Biochemist: How does a small helical binder grip a surface made largely of carboxylates, amides and exposed loop backbone, with only scattered prolines, a leucine and a tryptophan as the main nonpolar footholds? That is the problem at this site on 4-dimethylallyltryptophan N-methyltransferase from Acidobacteriota.

The target sequence: MISRAAVALPAYTEEVVHGLTSRPKTLPCKLLYDDHGSQLFEEITRLPEYYLTRTELGILQDYARNIVQAAGSPVSIVELGAGTATKTGTLLRAFARRQMRVKYFPVDISSGALGDAKERIKEECAKVIIHPVVADFGDGFHFLREIPGRKVVLYLGSSIGNFEWNDATAMLRRVRDQLTDGDALLLGTDMVKAPEILVPAYDDAQGVTEEFSKNILVRLNRELDANFDLDSFRHIAEWSPSQSRMEIFLQSLWPQTATLRTPRLTIQFRQGERIHTENSHKYTLEMIERMLCVSGFKLENTWFDAQKWFALNLARVQAD

The starting 64-residue minibinder: MPDDMSEGEREELRAEYRRRREFRKFMRALKKRIDRAEERGGNPDVIERLNALYFKLAELYYEL

Predicted structure:
Amino acid sequence: MISRAAVALPAYTEEVVHGLTSRPKTLPCKLLYDDHGSQLFEEITRLPEYYLTRTELGILQDYARNIVQAAGSPVSIVELGAGTATKTGTLLRAFARRQMRVKYFPVDISSGALGDAKERIKEECAKVIIHPVVADFGDGFHFLREIPGRKVVLYLGSSIGNFEWNDATAMLRRVRDQLTDGDALLLGTDMVKAPEILVPAYDDAQGVTEEFSKNILVRLNRELDANFDLDSFRHIAEWSPSQSRMEIFLQSLWPQTATLRTPRLTIQFRQGERIHTENSHKYTLEMIERMLCVSGFKLENTWFDAQKWFALNLARVQAD
Amino acid sequence: MPDDMSEGEREELRAEYRRRREFRKFMRALKKRIDRAEERGGNPDVIERLNALYFKLAELYYEL
């Protein structure tokens, strides 16, 4: 047999091995978003408990004209993590009332999702010219320099909340460094609120979010030849007041052992032991303003829904 | 690592998990009924009451 040593392990392998051999155990949340995980997340966004998506859409619908006026025109629109662009049409149509053509650059790692976004926007927004950008944020944001004219960068869905503070500010700083005077960021942020609203949004009564959370184990079984027993783990969603975040875990119901075959690893779990898989930070306006400031932006406007559960925040590039 | 959980304790946890799964099926069925009523342009007052019931049951789930 010619060499089998060249069978490539997934790029995430070292991070998984490190997380599962740590105390406390962790797994990288990016693993949640294979094809199946992305489909489950689409279902999550439609759950009655998951207020974030429809609340953000409501703000966009209620304030699109104000956002366009504050952002200025003409601009090109760049959407980081656009996915299938389900919320963006309302804003694109509002910009189209102020400029002859709207150039829209949806950015996502998934070329398939960007194809779906292109089809959606073609149907919904006649004056929009769509330029999909396949990019991994880990590779940086240099593509922004190739977009001429004034830009408004969208980062919606409170996806910023999945980053620790230092990672969030570093990412936003890397975005800012590719922008010029007059350019802006529109940032969607979920706000601090009662755990009675927060917890069900991450642990719905239909179990869709638990299926999404457990998909990380399904993926390891498939891609690293692991043997996790999904029914022996429980999805946990908890509010951390001190960290201002939702924390997501997979909890082992009893003592057990799981193995990976490639690479070879034996993982032992105590009864009740947790794997930390995801965080979602929740913000106050003070936190938002500080995050933007240290990242090189000046907060200019914030729009809330009626209950102040979610905010869209417009910030302008601040000169060093 | 020593096994410090009896088979009876394990079965109780499995039973709890199965009860949660049955409740989820009920909630999914309720949501489907609400969705069908909305799609068909059903009575808005009935739809509102069904949504309120959904959230009431969802709250009870977290109190168990």

Structural biologist: Polar groups give up water on binding, so they need well-placed partners in return. All the structures and outcomes here are computed, and none has been tested by experiment. Each variant is compared with the template, the best design up to that point.

Biochemist: What does Arg14→Tyr, in the binder's first helix, do?

Structural biologist: Predicted affinity falls. Arg14 lies against the target's Trp254, and tyrosine keeps that contact while also reaching Asp231. An arginine stacks well on an indole, so the ring may be a poorer substitute. The template keeps Arg14.

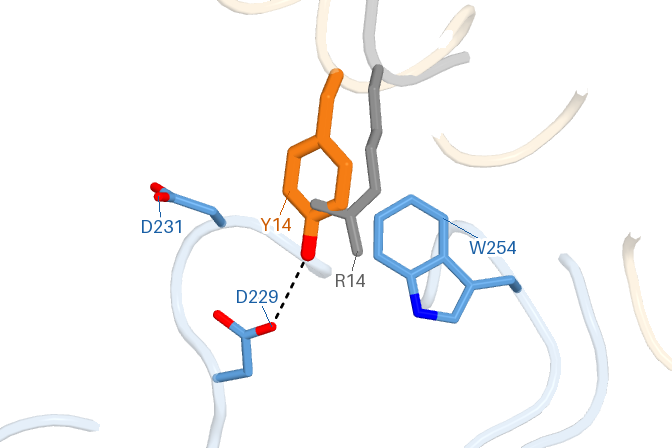
Arg14→Tyr near the target's Asp229, Asp231 and Trp254, with the old side chain gray, the new one orange and target residues blue. These views use one predicted model apiece and draw its polar contacts as dashes; the text counts only contacts that most of the models share.

Biochemist: And Pro2→Asn in the N-terminal loop, together with Phe55→Trp in the second helix?

Structural biologist: That variant ranks higher and becomes the template. Phe55 touches the target's Pro48, while the larger indole covers both Pro48 and Glu49. Asn2 only grazes the target's Pro255, where Pro2 has no steady contact. The broader ring is the likelier cause, but the substitutions come together, so neither can take the credit.

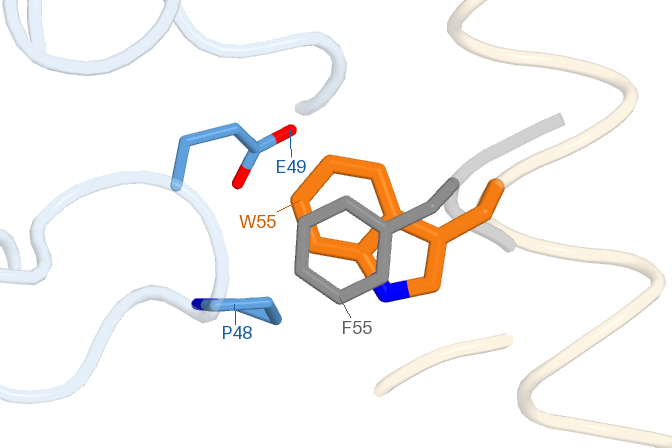
Phe55→Trp beside the target's Pro48 and Glu49.

Biochemist: What about Asn2→Phe?

Structural biologist: The prediction is essentially level, and Asn2 stays. The glancing contact with the target's Pro255 disappears, and phenylalanine finds no lasting partner. A hydrophobic ring presumably earns little without a surface to bury it against.

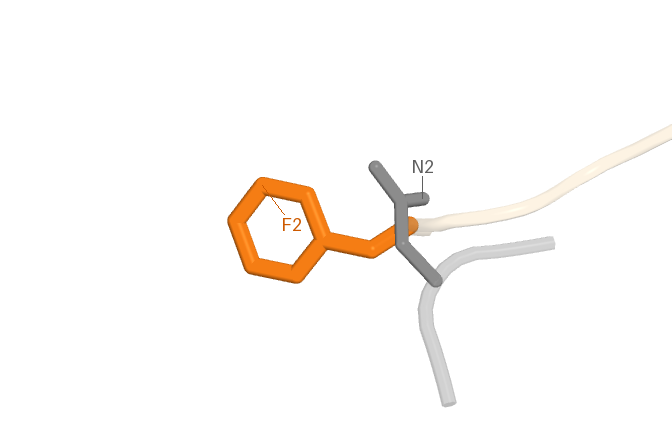
Asn2→Phe, with no target residue close enough to be drawn.

Biochemist: How do Arg14→Pro and Arg28→Tyr, both in the first helix, fare?

Structural biologist: They bring a large predicted loss, and neither is kept. Arg28 rests against the target's Gln206, hydrogen-bonds to its backbone and forms a salt bridge with Glu211. Tyrosine merely brushes Gln206. Pro14 still meets the target's Trp254, but proline lacks the amide hydrogen that a helix needs. Either substitution could be responsible.

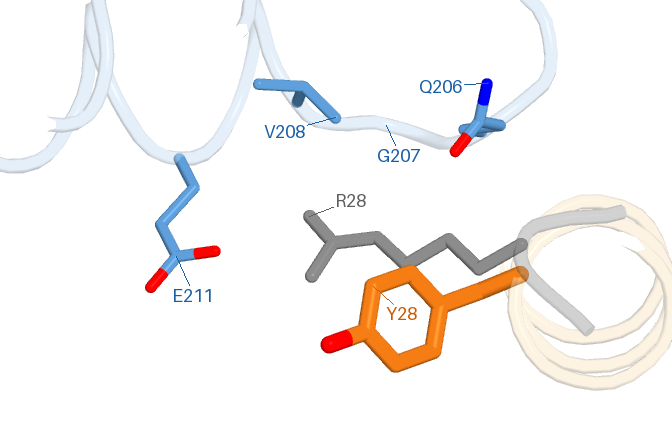
Arg28→Tyr near the target's Gln206, Gly207, Val208 and Glu211.

Biochemist: What happens with Tyr54→Val, in the second helix?

Structural biologist: It is predicted to bind far more weakly, so Tyr54 stays. The tyrosine lies against the target's Pro48, Glu49 and Gln206 and hydrogen-bonds to the latter two, linking separate loops. The valine variant cannot be placed reliably on the target. I infer that a short, nonpolar side chain cannot bridge those loops.

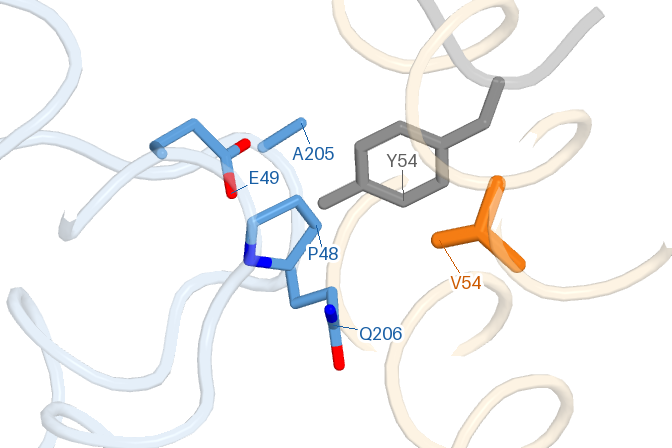
Tyr54→Val with the target's Pro48, Glu49, Ala205 and Gln206.

Biochemist: And a charge reversal in the first helix, Arg21→Glu?

Structural biologist: Predicted affinity hardly moves, and the template stands. A salt bridge to the target's Asp231 goes, and the new carboxylate sits near the like-charged Glu210. That sounds costly, but exposed ion pairs are often worth little because water screens them, which may apply here.

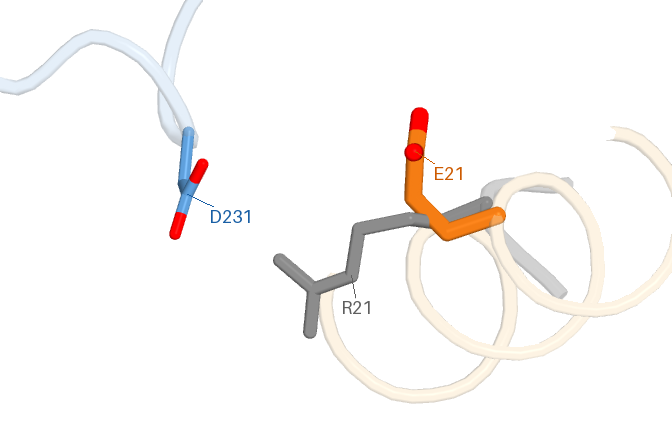
Arg21→Glu beside the target's Asp231.

Biochemist: What does Met1→Tyr do at the N-terminus?

Structural biologist: It ranks about the same and is not adopted. Methionine touches the target's Arg270, and tyrosine does too, adding a hydrogen bond. A bond from a presumably mobile chain end may barely repay the cost of holding that end still.

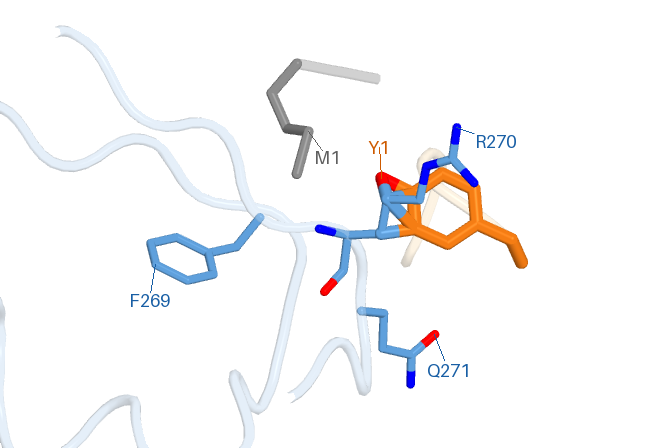
Met1→Tyr near the target's Phe269, Arg270 and Gln271, with the old binder laid onto the new pose.

Biochemist: How about Tyr54→Arg?

Structural biologist: Predicted affinity falls sharply, and the template is unchanged. Arginine might seem a natural partner for the target's Glu49, yet the prediction settles on no trustworthy arrangement of the complex. Length and hydrogen-bond donors apparently cannot replace a rigid ring against Pro48 and Gln206.

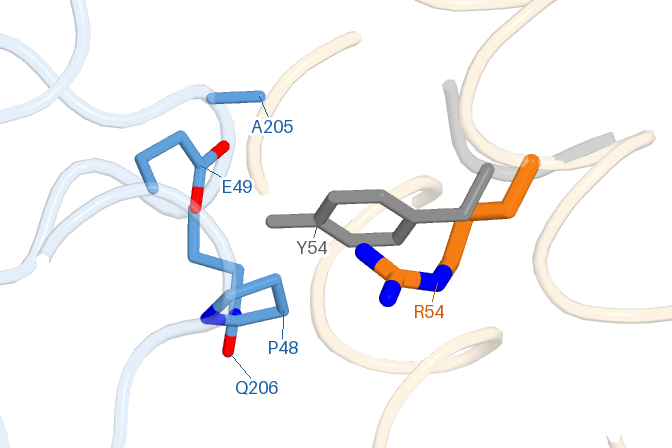
Tyr54→Arg near the target's Pro48, Glu49, Ala205 and Gln206, with the variant laid onto the earlier design's pose.

Biochemist: And Arg28→Leu on its own?

Structural biologist: It comes out far behind in the prediction, so Arg28 remains. Leucine suits a helix, but it makes neither the hydrogen bond to the target's Gln206 backbone nor the salt bridge to Glu211, and it scarcely reaches Gln206. Losing this arginine is damaging even without Pro14, which suggests that the position needs a long hydrogen-bond donor.

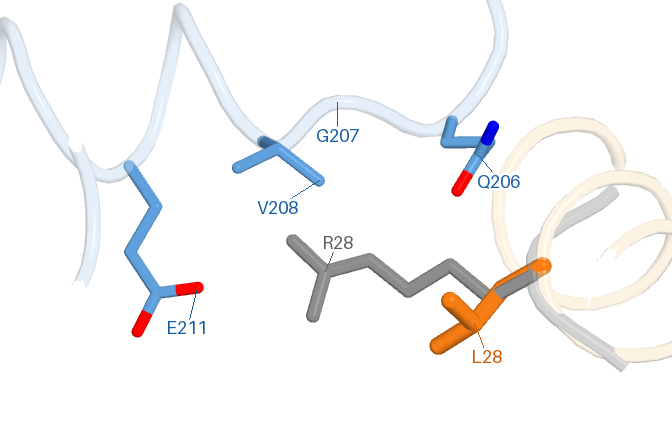
Arg28→Leu near the target's Gln206, Gly207, Val208 and Glu211.

Biochemist: What about Arg24→Ala with Lys31→Met, both in the first helix?

Structural biologist: There is no clear predicted change, and neither is carried forward. Arg24 pairs with the target's Asp203 and Glu210, hydrogen-bonds to the Asp204 backbone and touches Gln206 and Gly207. Alanine retains only the Gln206 contact. The binder's Arg20 picks up Asp203, perhaps compensating. Met31 meets the target's Pro48 and Gln206 just as lysine does, so the aliphatic chain may be what counts there.

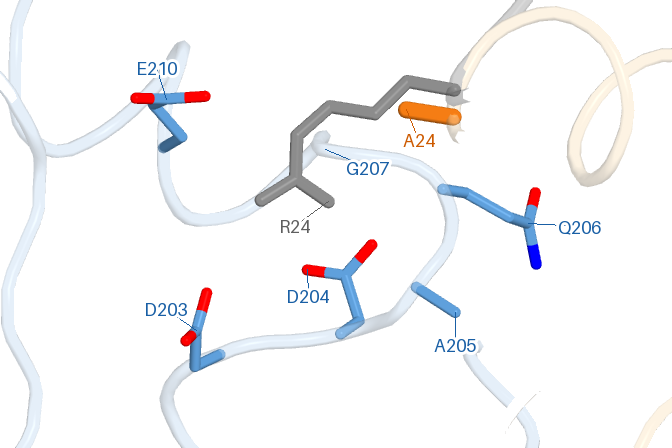
Arg24→Ala beside the target's loop from Asp203 to Gly207, and Glu210.

Biochemist: What does Tyr62→Gln do, near the end of the second helix?

Structural biologist: It gives a predicted gain and becomes the template. Tyrosine leans on the target's Asp203 and Asp204 and hydrogen-bonds to the Asp203 backbone. Glutamine preserves that bond but rests against Pro200, while the binder's Tyr61 now contacts Asp204. A slimmer amide may fit this acidic loop better and leave room for its neighbor.

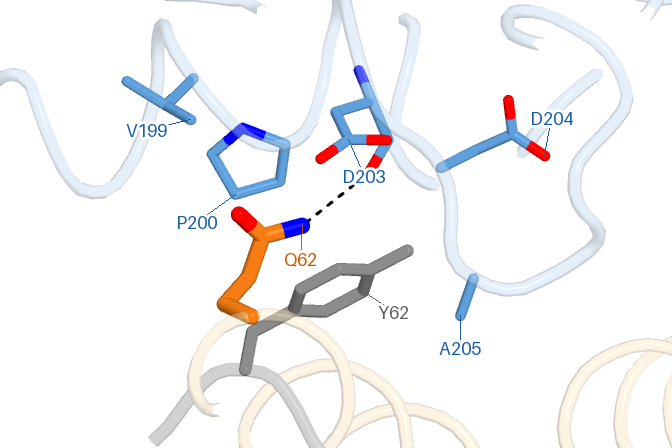
Tyr62→Gln with the target's Val199, Pro200, Asp203, Asp204 and Ala205.

Biochemist: And Ala58→Met, one turn earlier?

Structural biologist: That ranks lower, so Ala58 stays. Alanine makes only light contact with the target's Glu49 and Ala205, whereas methionine presses against both and reaches Pro200. More contact need not mean a better fit: the long side chain may crowd the gap or shield the carboxylate from water.

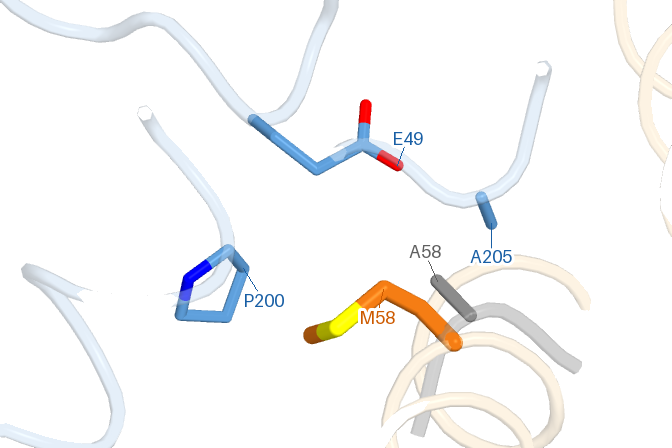
Ala58→Met among the target's Glu49, Pro200 and Ala205.

Biochemist: How does Tyr54→Trp fare?

Structural biologist: Predicted affinity falls, though less than with valine or arginine, and tyrosine is retained. The indole still covers the target's Pro48, Glu49 and Gln206, but the hydrogen bonds to Glu49 and Gln206 vanish. My reading is that an aromatic ring preserves the docking, and tyrosine's hydroxyl adds to it by satisfying nearby polar groups.

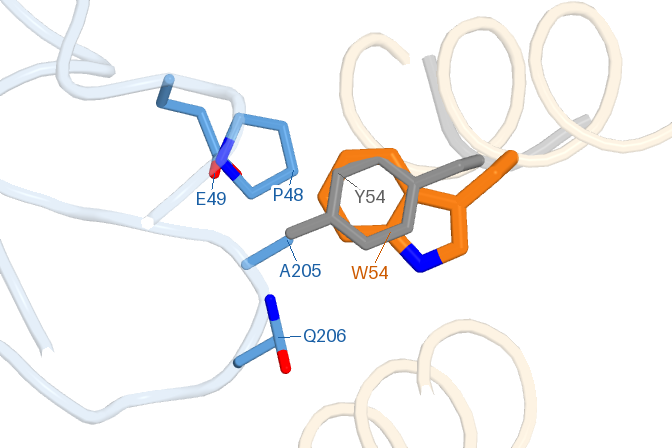
Tyr54→Trp with the target's Pro48, Glu49, Ala205 and Gln206.

Biochemist: What about Asp4→Arg, in the N-terminal loop?

Structural biologist: The ranking holds steady, and so does the template. Either side chain just skims the target's Pro255. With no charged partner in contact, the sign of the charge seems unimportant.

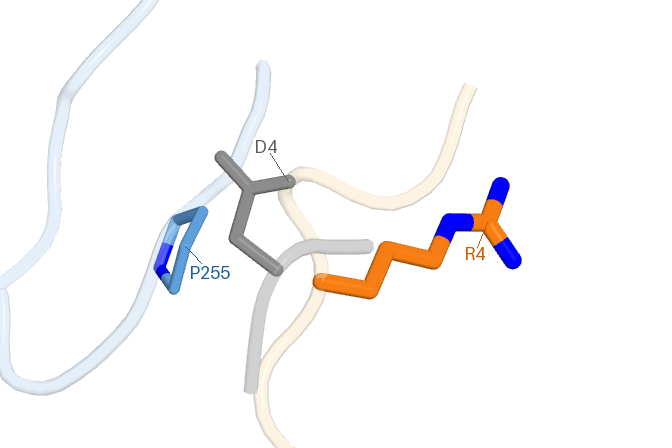
Asp4→Arg near the target's Pro255.

Biochemist: And Ala58→Val together with Tyr61→Arg, in the second helix?

Structural biologist: The pair is about even with the template in the prediction and is not kept. Val58 contacts the target's Glu49 and Pro200. Arg61 keeps tyrosine's contact with Ala205, gives up Asp204, and forms a salt bridge and a backbone hydrogen bond with Asp203. However, the binder's Gln62 loses its own bond to that backbone, so gains and losses may cancel.

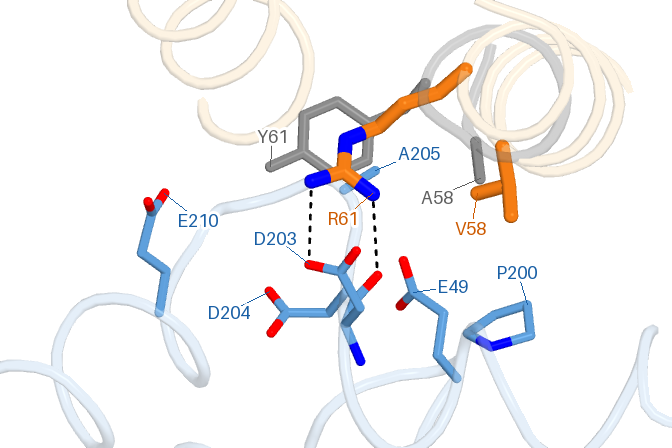
Tyr61→Arg and Ala58→Val near the target's Glu49, Pro200, Asp203, Asp204, Ala205 and Glu210.

Biochemist: What does Arg24→Gln do?

Structural biologist: It is predicted to bind more tightly and becomes the template. Glutamine keeps the contacts with the target's Gln206 and Gly207 and replaces the salt bridge to Glu210 with a hydrogen bond. A neutral amide may be cheaper to strip of water, and less repelled by the binder's surrounding arginines. That fits the earlier alanine variant, where this charge also appears dispensable.

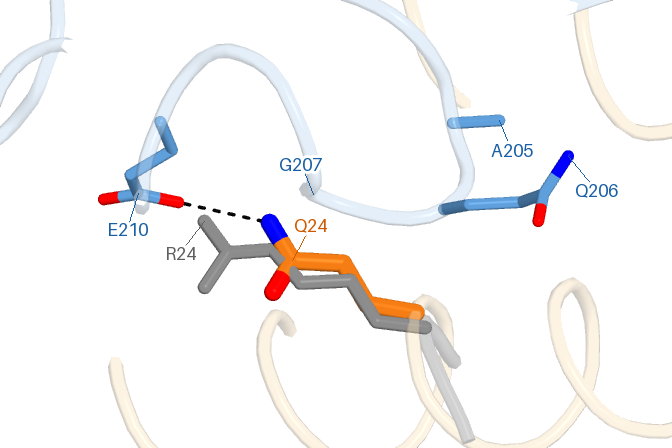
Arg24→Gln with the target's Ala205, Gln206, Gly207 and Glu210.

Biochemist: And Tyr54→Asp?

Structural biologist: The predicted loss is large, and Tyr54 stays. Aspartate hardly reaches the target's Pro48 and loses Glu49 and Gln206 altogether. It lacks the ring, and its negative charge is probably unwelcome near Glu49.

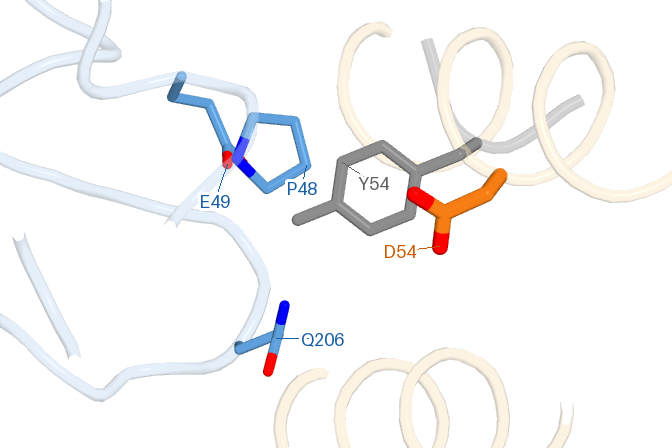
Tyr54→Asp near the target's Pro48, Glu49 and Gln206.

Biochemist: Which design is best overall?

Structural biologist: The one carrying Pro2→Asn, Arg24→Gln, Phe55→Trp and Tyr62→Gln. It ranks far higher than the start, and its interface is predicted with confidence.

Its sequence: MNDDMSEGEREELRAEYRRRREFQKFMRALKKRIDRAEERGGNPDVIERLNALYWKLAELYQEL

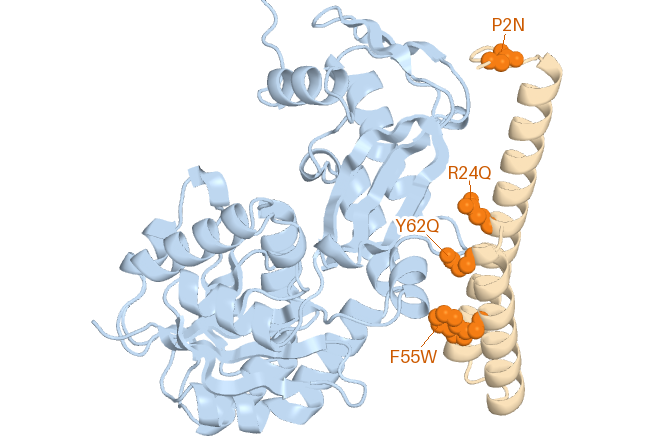
The whole final complex, with the target pale blue, the binder pale orange and the side chains that differ from the start as orange spheres.

Biochemist: So what does this target want from a binder?

Structural biologist: The predictions favor a firm hold around the target's Gln206 and Pro48. Binder position 54 wants tyrosine, with its ring and hydroxyl, and position 28 wants arginine reaching the Gln206 backbone. Tryptophan at 55 suits Pro48 and Glu49, although its contribution is not isolated. Glutamine is favored at 24, facing Glu210, and at 62, facing Pro200 and the Asp203 backbone. At the other end, the binder's Met5, Arg10, Leu13 and Arg14 surround the target's Trp254, with arginine preferred to tyrosine at 14.

The predictions argue against replacing Tyr54 or Arg28, against a long side chain at 58, and probably against proline within the first helix. Changes to the N-terminal loop alone make little difference. Acidic as the site is, the favored design meets it with a well-placed arginine, aromatic rings and neutral amides, and an extra salt bridge is no guarantee of a predicted gain.